# Reading a nanobody interface on a PepSY domain

A methionine sits in the middle of an acidic strand, its greasy side chain flanked by an aspartate and a glutamate. It belongs to our target, a PepSY domain-containing protein from Bacillales, and the binder is a 125-residue nanobody. All structures and binding effects here are computed, not measured, and may be mistaken.

Target sequence: MYKKYKKIISEKHAQGIALKRVPGNIQDVDMELEYGVMFYKFYILTEDSKRFKVEVDATSGKILRVKQKKQDD

Starting nanobody: QVQLQESGGGLVQAGGSLRLSCAASGRTSSIYLIGWFRQAPGKEREFVATINTGNDRLYYTDSVKGRFTISRDNAKNTVYLQMNSLKPDDTAVYYCAAAVANRGGTISFRGASYWGQGTQVTVSS

Predicted starting complex, target first:
């Protein structure tokens, strides 16, 4: 059964999911729509100074993508 | 460029109702997401509700589902937030926000987006 609306998990809930996968400190967060999917994108700085982007589906809470980036200030 | 003008905020008793309006002008055909955020004193701004303009899909944060209804009138380029069964915890400045495509085609509220000035909603116990 298809519903006309979708529940969005809170940013704090999604943050917990992201941090469980990639422990560290949240540097920034965005809410994005791409290919019909609404998701949170968390930018995380780990204790060993690595930078990650973690994308969490805003309706399901599933992790969609985890990418490590080189720090390039 | 897009301009957003909110109205409809005010003081209301707990259990009451308010309807917020957001009139959009300018390049409104470029808007892919339009909806509402709110910010209570001492708290971070939080998502409330949005409409995907391409498929009319509605999105609500869990705490307002069943009490708030987002809708739009395309002929007037206006988005509404009907707020029923209001609680003191709903007290906040409510912002209308519209997301357009970034240069890379990404739709985000932190990137290529436009925001209204905010309208105060105060719910007394």
């Amino acid at each position: 059964m298809y519903k006309k609306y979708k529940k969005i998990i809170s940013e704090k809930h999604a943050q917990g999911i992201a941090l469980k996968r990639v422990p560290g400190n949240i540097q920034d967060v965005d809410m994005e729509l791409e290919y019909g999917v609404m998701f949170y994108k968390f930018y995380i700085l780990t204790e060993d100074s690595k930078r990650f982007k973690v994308e969490v589906d805003a309706t399901s809470g599933k992790i969609l993508r985890v990418k490590q980036k080189k720090q390039d200030d | 460029q897009v301009q957003l003008q909110e109205s409809g905020g005010g003081l209301v008793q707990a259990g009451g109702s308010l309807r917020l309006s957001c009139a959009a002008s300018g390049r409104t055909s470029s808007i892919y997401l339009i909806g509402w955020f709110r910010q209570a004193p001492g708290k971070e701004r939080e998502f409330v509700a949005t409409i995907n303009t391409g498929n009319d899909r509605l999105y609500y944060t869990d705490s307002v589902k069943g009490r708030f209804t987002i809708s739009r009138d395309n002929a007037k380029n206006t988005v509404y937030l009907q707020m029923n069964s209001l609680k003191p915890d709903d007290t906040a400045v409510y912002y209308c926000a519209a997301a357009v495509a970034n240069r890379g085609g990404t739709i985000s509220f932190r990137g290529a987006s436009y925001w209204g000035q905010g309208t105060q909603v105060t719910v007394s116990s």

Numbering runs sequentially along each chain, with no antibody scheme. That methionine is the target's Met31, and the nanobody's CDR3 loop forms backbone hydrogen bonds with it and with the target's Leu33. CDR2 and the adjoining framework pair with a second, lysine-rich stretch, from Lys4 to Ile8. Each design adds mutations to the template, meaning the best sequence so far, and is compared with it.

## CDR2 beside the target's Met38

The first design, T50R in CDR2, is predicted to impair binding. The nanobody's Thr50 only grazes the target's Met38, and the arginine version yields no reliable model of the complex. A long, charged side chain may be hard to accommodate beside this hydrophobic residue.

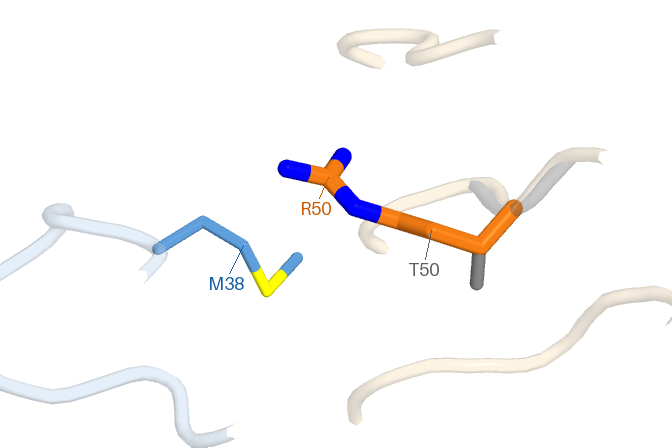
T50R laid onto the template's pose near the target's Met38, with the old side chain gray, the new one orange and target residues blue. Here and below, any dashes link polar atoms that lie close in one sampled model; the text goes by what most predictions agree on, which may be fewer bonds.

Y59L, further along CDR2, is also predicted to impair binding. The nanobody's Tyr59 rests against the target's Lys6, Ile8 and Met38, whereas leucine leaves the binding geometry uncertain. Leucine is hydrophobic too, but it probably cannot cover the same surface as a flat ring.

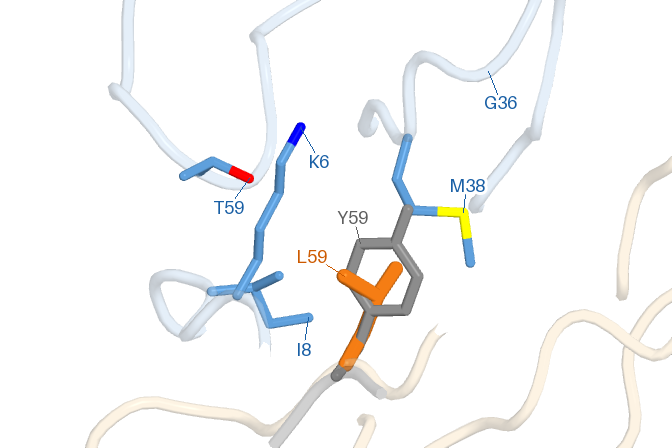
Y59L with the target's Lys6, Ile8 and Met38.

## Polar side chains in CDR3 and CDR2

Combining T106S and S108G in CDR3 leaves predicted binding about the same. Thr106 lies against the target's Glu32, while serine hydrogen-bonds to it and touches Glu34. Meanwhile, glycine gives up Ser108's hydrogen bond to the target's Asp30 and its packing on Glu32. Gain and loss may cancel, and the template stays.

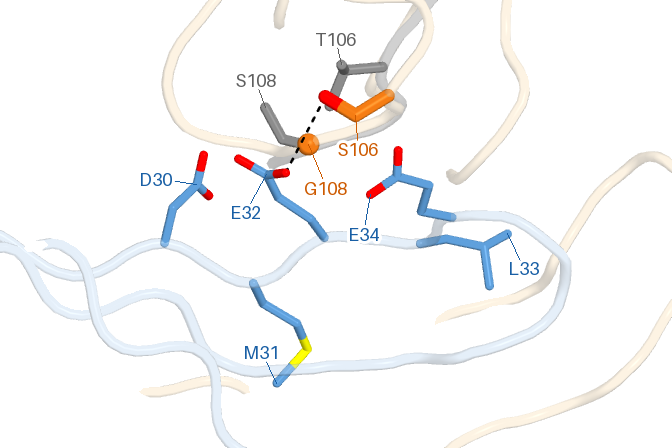
T106S and S108G along the target's strand from Asp30 to Glu34.

The CDR2 pair N52Y and R57Y likewise makes little difference to predicted binding. Tyr52 packs against the target's Leu33, which asparagine scarcely reaches. Tyr57 lies on the target's Lys4 and Lys6, removing the like-charge pairing of Arg57 with Lys6 but also its hydrogen bond to Tyr2. The extra packing brings no net benefit, and neither mutation is kept.

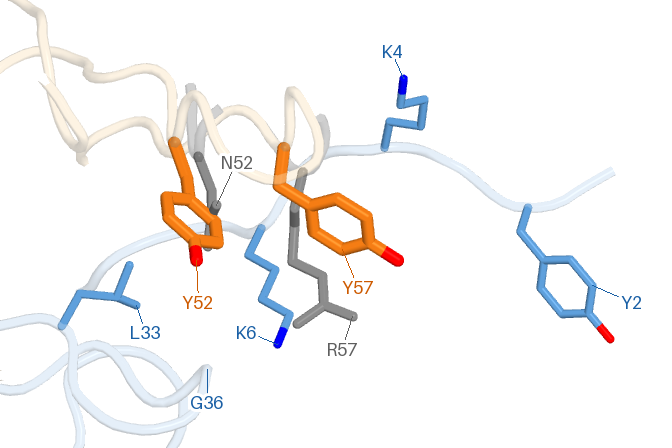
N52Y and R57Y with the target's Tyr2, Lys4, Lys6 and Leu33.

## Around the target's Met31 and Leu33

Together, I107V and F109D in CDR3 are predicted to impair binding. Ile107 and Phe109 lie on the target's Leu33 and Met31, respectively, each adding backbone hydrogen bonding. The variant has no dependable pose. Aspartate on a methionine, close to the target's Asp30, looks chemically unfavorable, though the shorter valine could contribute.

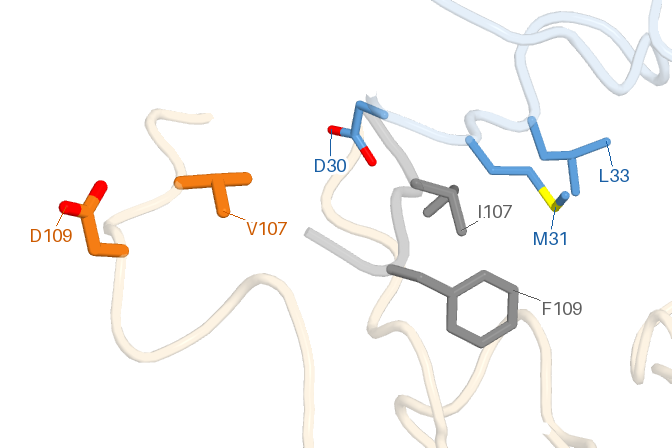
I107V and F109D laid onto the template's pose near the target's Asp30, Met31 and Leu33.

Y32A in CDR1 with N52D in CDR2 is predicted to improve binding, and this design becomes the template. Nanobody position 32 makes no stable target contact as either tyrosine or alanine, and Asp52 brushes the target's Leu33 just as asparagine does. The contacts do not explain the gain, and neither mutation can be credited alone.

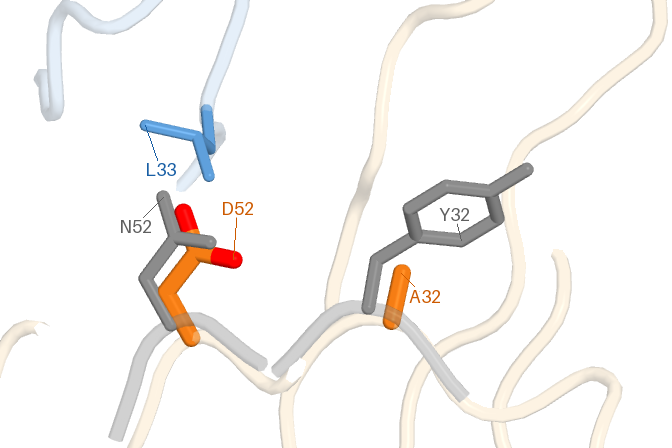
Y32A and N52D with the target's Leu33.

Back in CDR3, I107M plus F109H is predicted to impair binding. The template's contacts with the target's Leu33 and Met31 give way to a complex that cannot be modelled confidently. Methionine is more flexible than isoleucine and histidine more polar than phenylalanine, so either might fit this greasy patch less well.

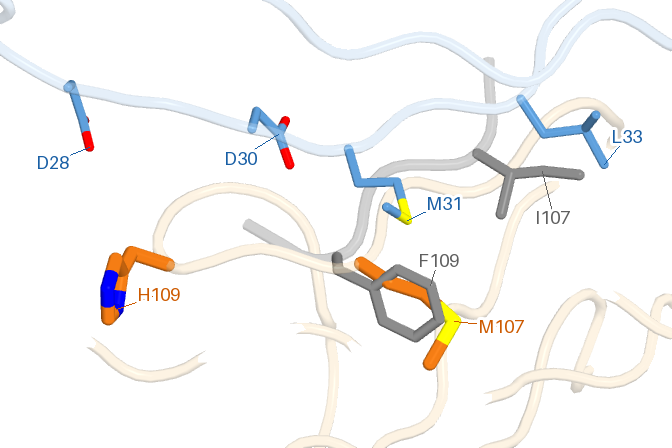
I107M and F109H laid onto the template's pose near the target's Asp30, Met31 and Leu33.

## Hydrophobic contacts across the loops

Pairing Y59V in CDR2 with I107F in CDR3 is predicted to impair binding severely. Valine removes the ring that spans the target's Lys6, Ile8 and Met38, while phenylalanine adds bulk where Ile107 meets the target's Leu33. No trustworthy pose emerges. Disturbing both paired strands at once may account for the size of the loss.

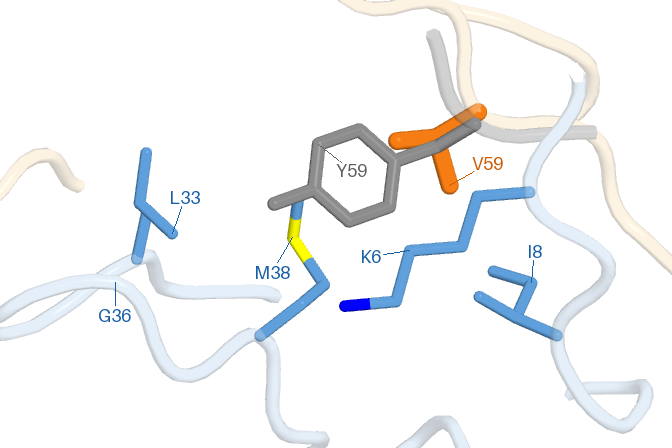
Y59V with the target's Lys6, Ile8 and Met38.

L33W in CDR1 and L58D in CDR2 are together predicted to impair binding. The nanobody's Leu33 nestles against the target's Leu33 and Met38, and its Leu58 lies on Tyr5 while bonding to the backbone of Lys6. The variant's placement is unresolved. Tryptophan may be too large, and aspartate is a poor strand former with little surface to offer a tyrosine ring.

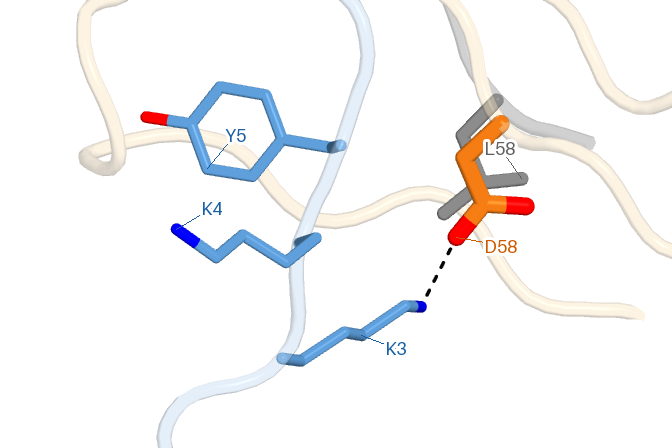
L58D with the target's Lys3, Lys4 and Tyr5.

On its own, F109A in CDR3 is predicted to impair binding. Phe109 covers the target's Met31 and pairs with its backbone, but with alanine the nanobody has no well-defined pose. In this template, the ring seems to help hold the loop against the target.

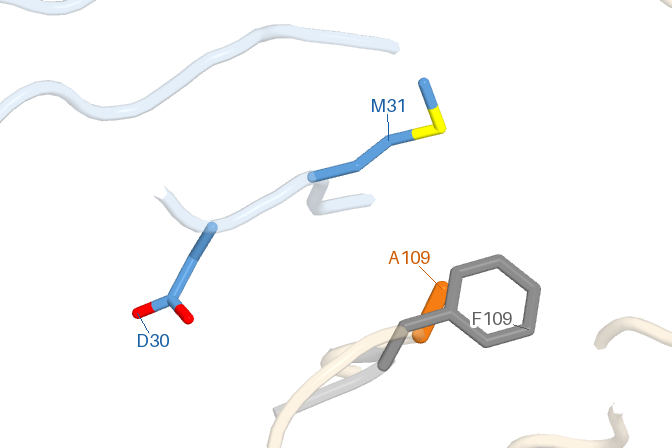
F109A with the target's Asp30 and Met31.

Even the conservative CDR2 mutation Y59F is predicted to impair binding. Phenylalanine keeps the tyrosine's packing on the target's Lys6, Ile8 and Met38, so the contacts offer no explanation. Only the hydroxyl is missing, which suggests that it matters along with the ring.

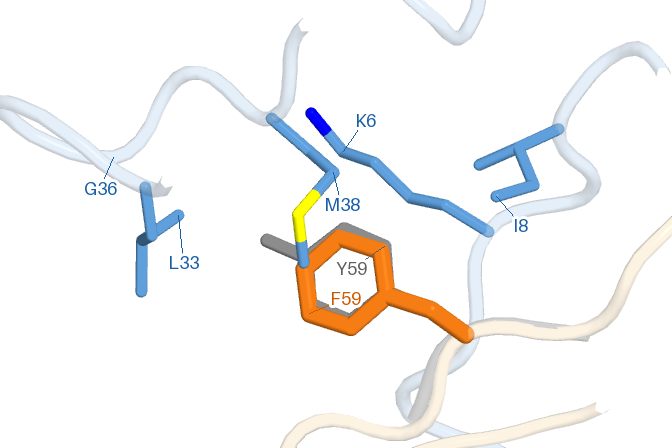
Y59F with the target's Lys6, Ile8 and Met38.

## The acidic strand and the backbone pairings

The CDR3 combination T106V and G111K is predicted to improve binding, and both mutations join the template. Valine extends threonine's packing from the target's Glu32 to Glu34. Gly111 hardly meets the target's Asp30, whereas lysine forms a salt bridge with Glu32, despite coming near the target's Lys41. A positive charge plausibly suits this acidic strand, although the two effects cannot be separated.

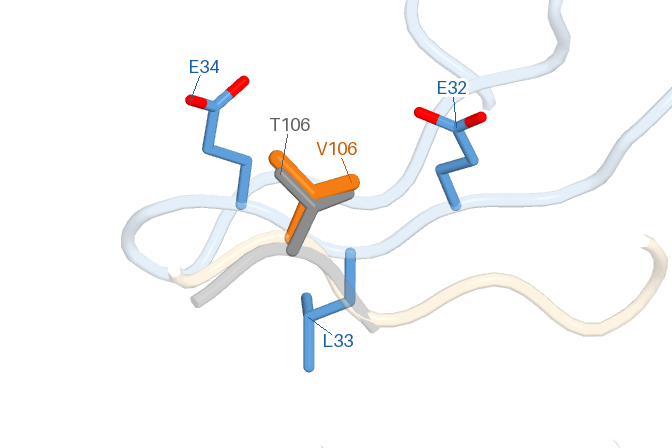
T106V with the target's Glu32, Leu33 and Glu34.

With L58M in CDR2 and I107L in CDR3, predicted binding is essentially unchanged. Met58 keeps the backbone bonds to the target's Lys4 and Lys6 and packs on Lys4 and Tyr5. Leu107 reproduces isoleucine's contacts with the target's Leu33, while the nanobody's own Leu33 loses touch with Met38. These similar hydrophobic residues appear tolerated, but they are not carried forward.

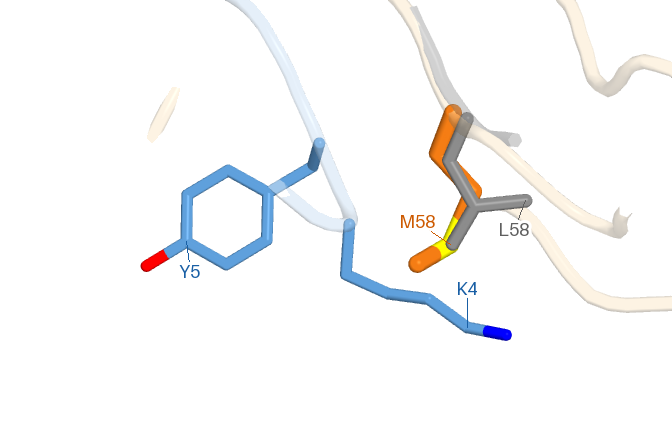
L58M with the target's Lys4 and Tyr5.

A112P in CDR3 is predicted to improve binding and enters the template. Neither alanine nor proline holds a steady contact with the target, but the nanobody's nearby Arg110 gains a salt bridge to Glu11, on a target helix, and packing on Met31. In exchange, Arg110 loses its hydrogen bond to the target's Val29, Ser108 comes away from Glu32, and the nanobody's Leu33 leaves Met38. Proline restricts the backbone, so it may work by reshaping the loop.

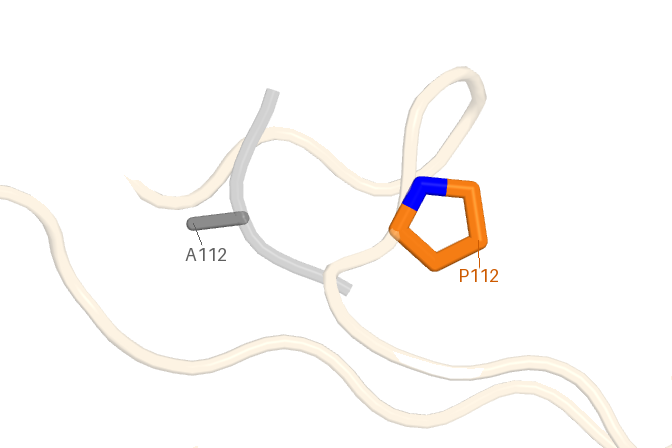
A112P with the previous binder laid onto the new pose, and no target residue near enough to draw.

## CDR2 at the target's Lys6, CDR3 along the strand

R57I in CDR2 together with F109A in CDR3 is predicted to improve binding, giving a new template. Isoleucine keeps contact with the target's Lys6 without arginine's repelling charge. Ala109 retains the backbone pairing with Met31 and touches both Met31 and Met38. The nanobody's Arg110 trades a backbone bond to Asp30 for one to Met31 and loses packing on Glu11, while its Glu44 no longer sits close to that like-charged target residue.

F109A alone was unfavorable in an earlier template. CDR3 has since acquired Val106, Lys111 and Pro112, which may let it settle without the ring. Alternatively, R57I may outweigh a cost that alanine still carries.

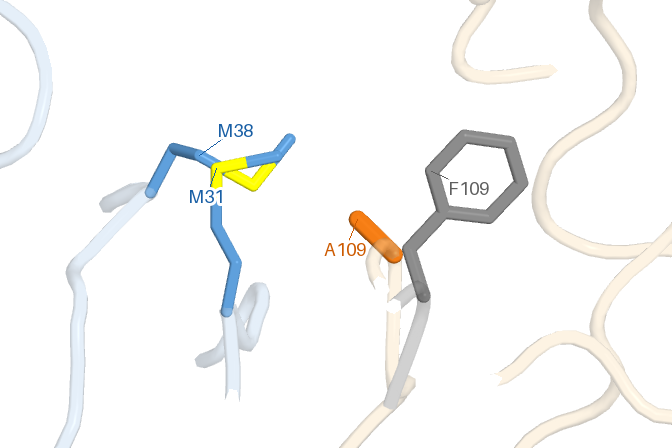
F109A with the target's Met31 and Met38.

V106H with I107E, both in CDR3, is predicted to impair binding sharply. Histidine adds hydrogen bonds to the target's Glu32 and Glu34, though it loses valine's packing on Glu32. Glu107 keeps the backbone pairing with the target's Leu33 but no longer packs against it. Replacing a hydrophobic contact with a negative charge beside an acidic strand is a likely cause, though histidine may share the blame.

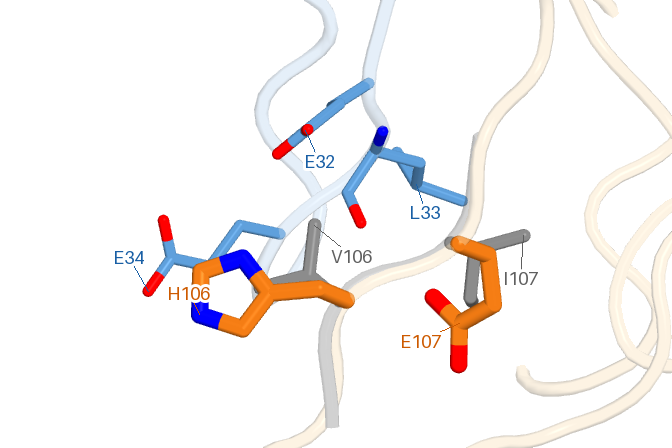
V106H and I107E with the target's Glu32, Leu33 and Glu34.

## What this target asks of a binder

The best design overall is the one that adds R57I and F109A, on top of Y32A, N52D, T106V, G111K and A112P. It is predicted to bind far better than the starting nanobody, with moderate confidence in the modelled interface.

Final nanobody: QVQLQESGGGLVQAGGSLRLSCAASGRTSSIALIGWFRQAPGKEREFVATIDTGNDILYYTDSVKGRFTISRDNAKNTVYLQMNSLKPDDTAVYYCAAAVANRGGVISARKPSYWGQGTQVTVSS

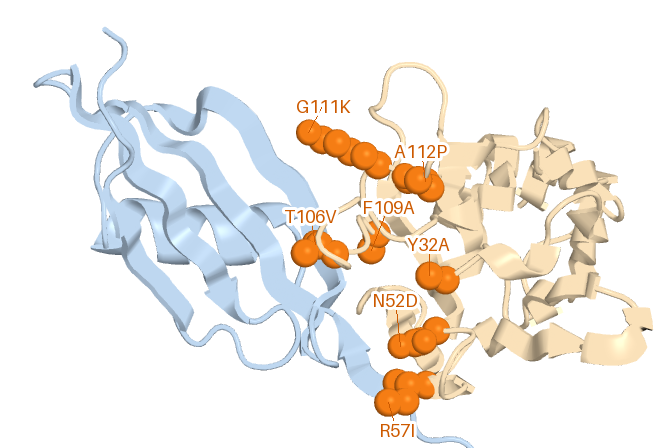
The final complex, with the target pale blue, the binder pale orange and side chains that differ from the start as orange spheres.

The predictions favor a binder that pairs its backbone with two target strands. Along Lys4 to Ile8, nanobody Leu58 and Tyr60 supply the hydrogen bonds, and Asp62 adds a salt bridge to Lys7. Position 59 prefers tyrosine over every replacement tried, position 58 appears to suit leucine or methionine, and an uncharged isoleucine fits at 57. Framework Phe47 covers the target's Ile8 and Met31.

Along the acidic strand, nanobody positions 107, 109 and 110 make the backbone bonds. The models favor isoleucine or leucine at 107, against the target's Leu33, and a nonpolar residue at 109, with alanine working only in the later combination. Valine fits at 106. Positive side chains find partners nearby, with Arg110 reaching the target's Glu11 and Lys111 ending up on Asp28, while proline at 112 seems to help indirectly.

The predictions argue against arginine at nanobody position 50 and against replacing Tyr59. They also disfavor the combinations that put acidic residues at 58, 107 or 109, where the target presents a ring or a hydrophobic side chain.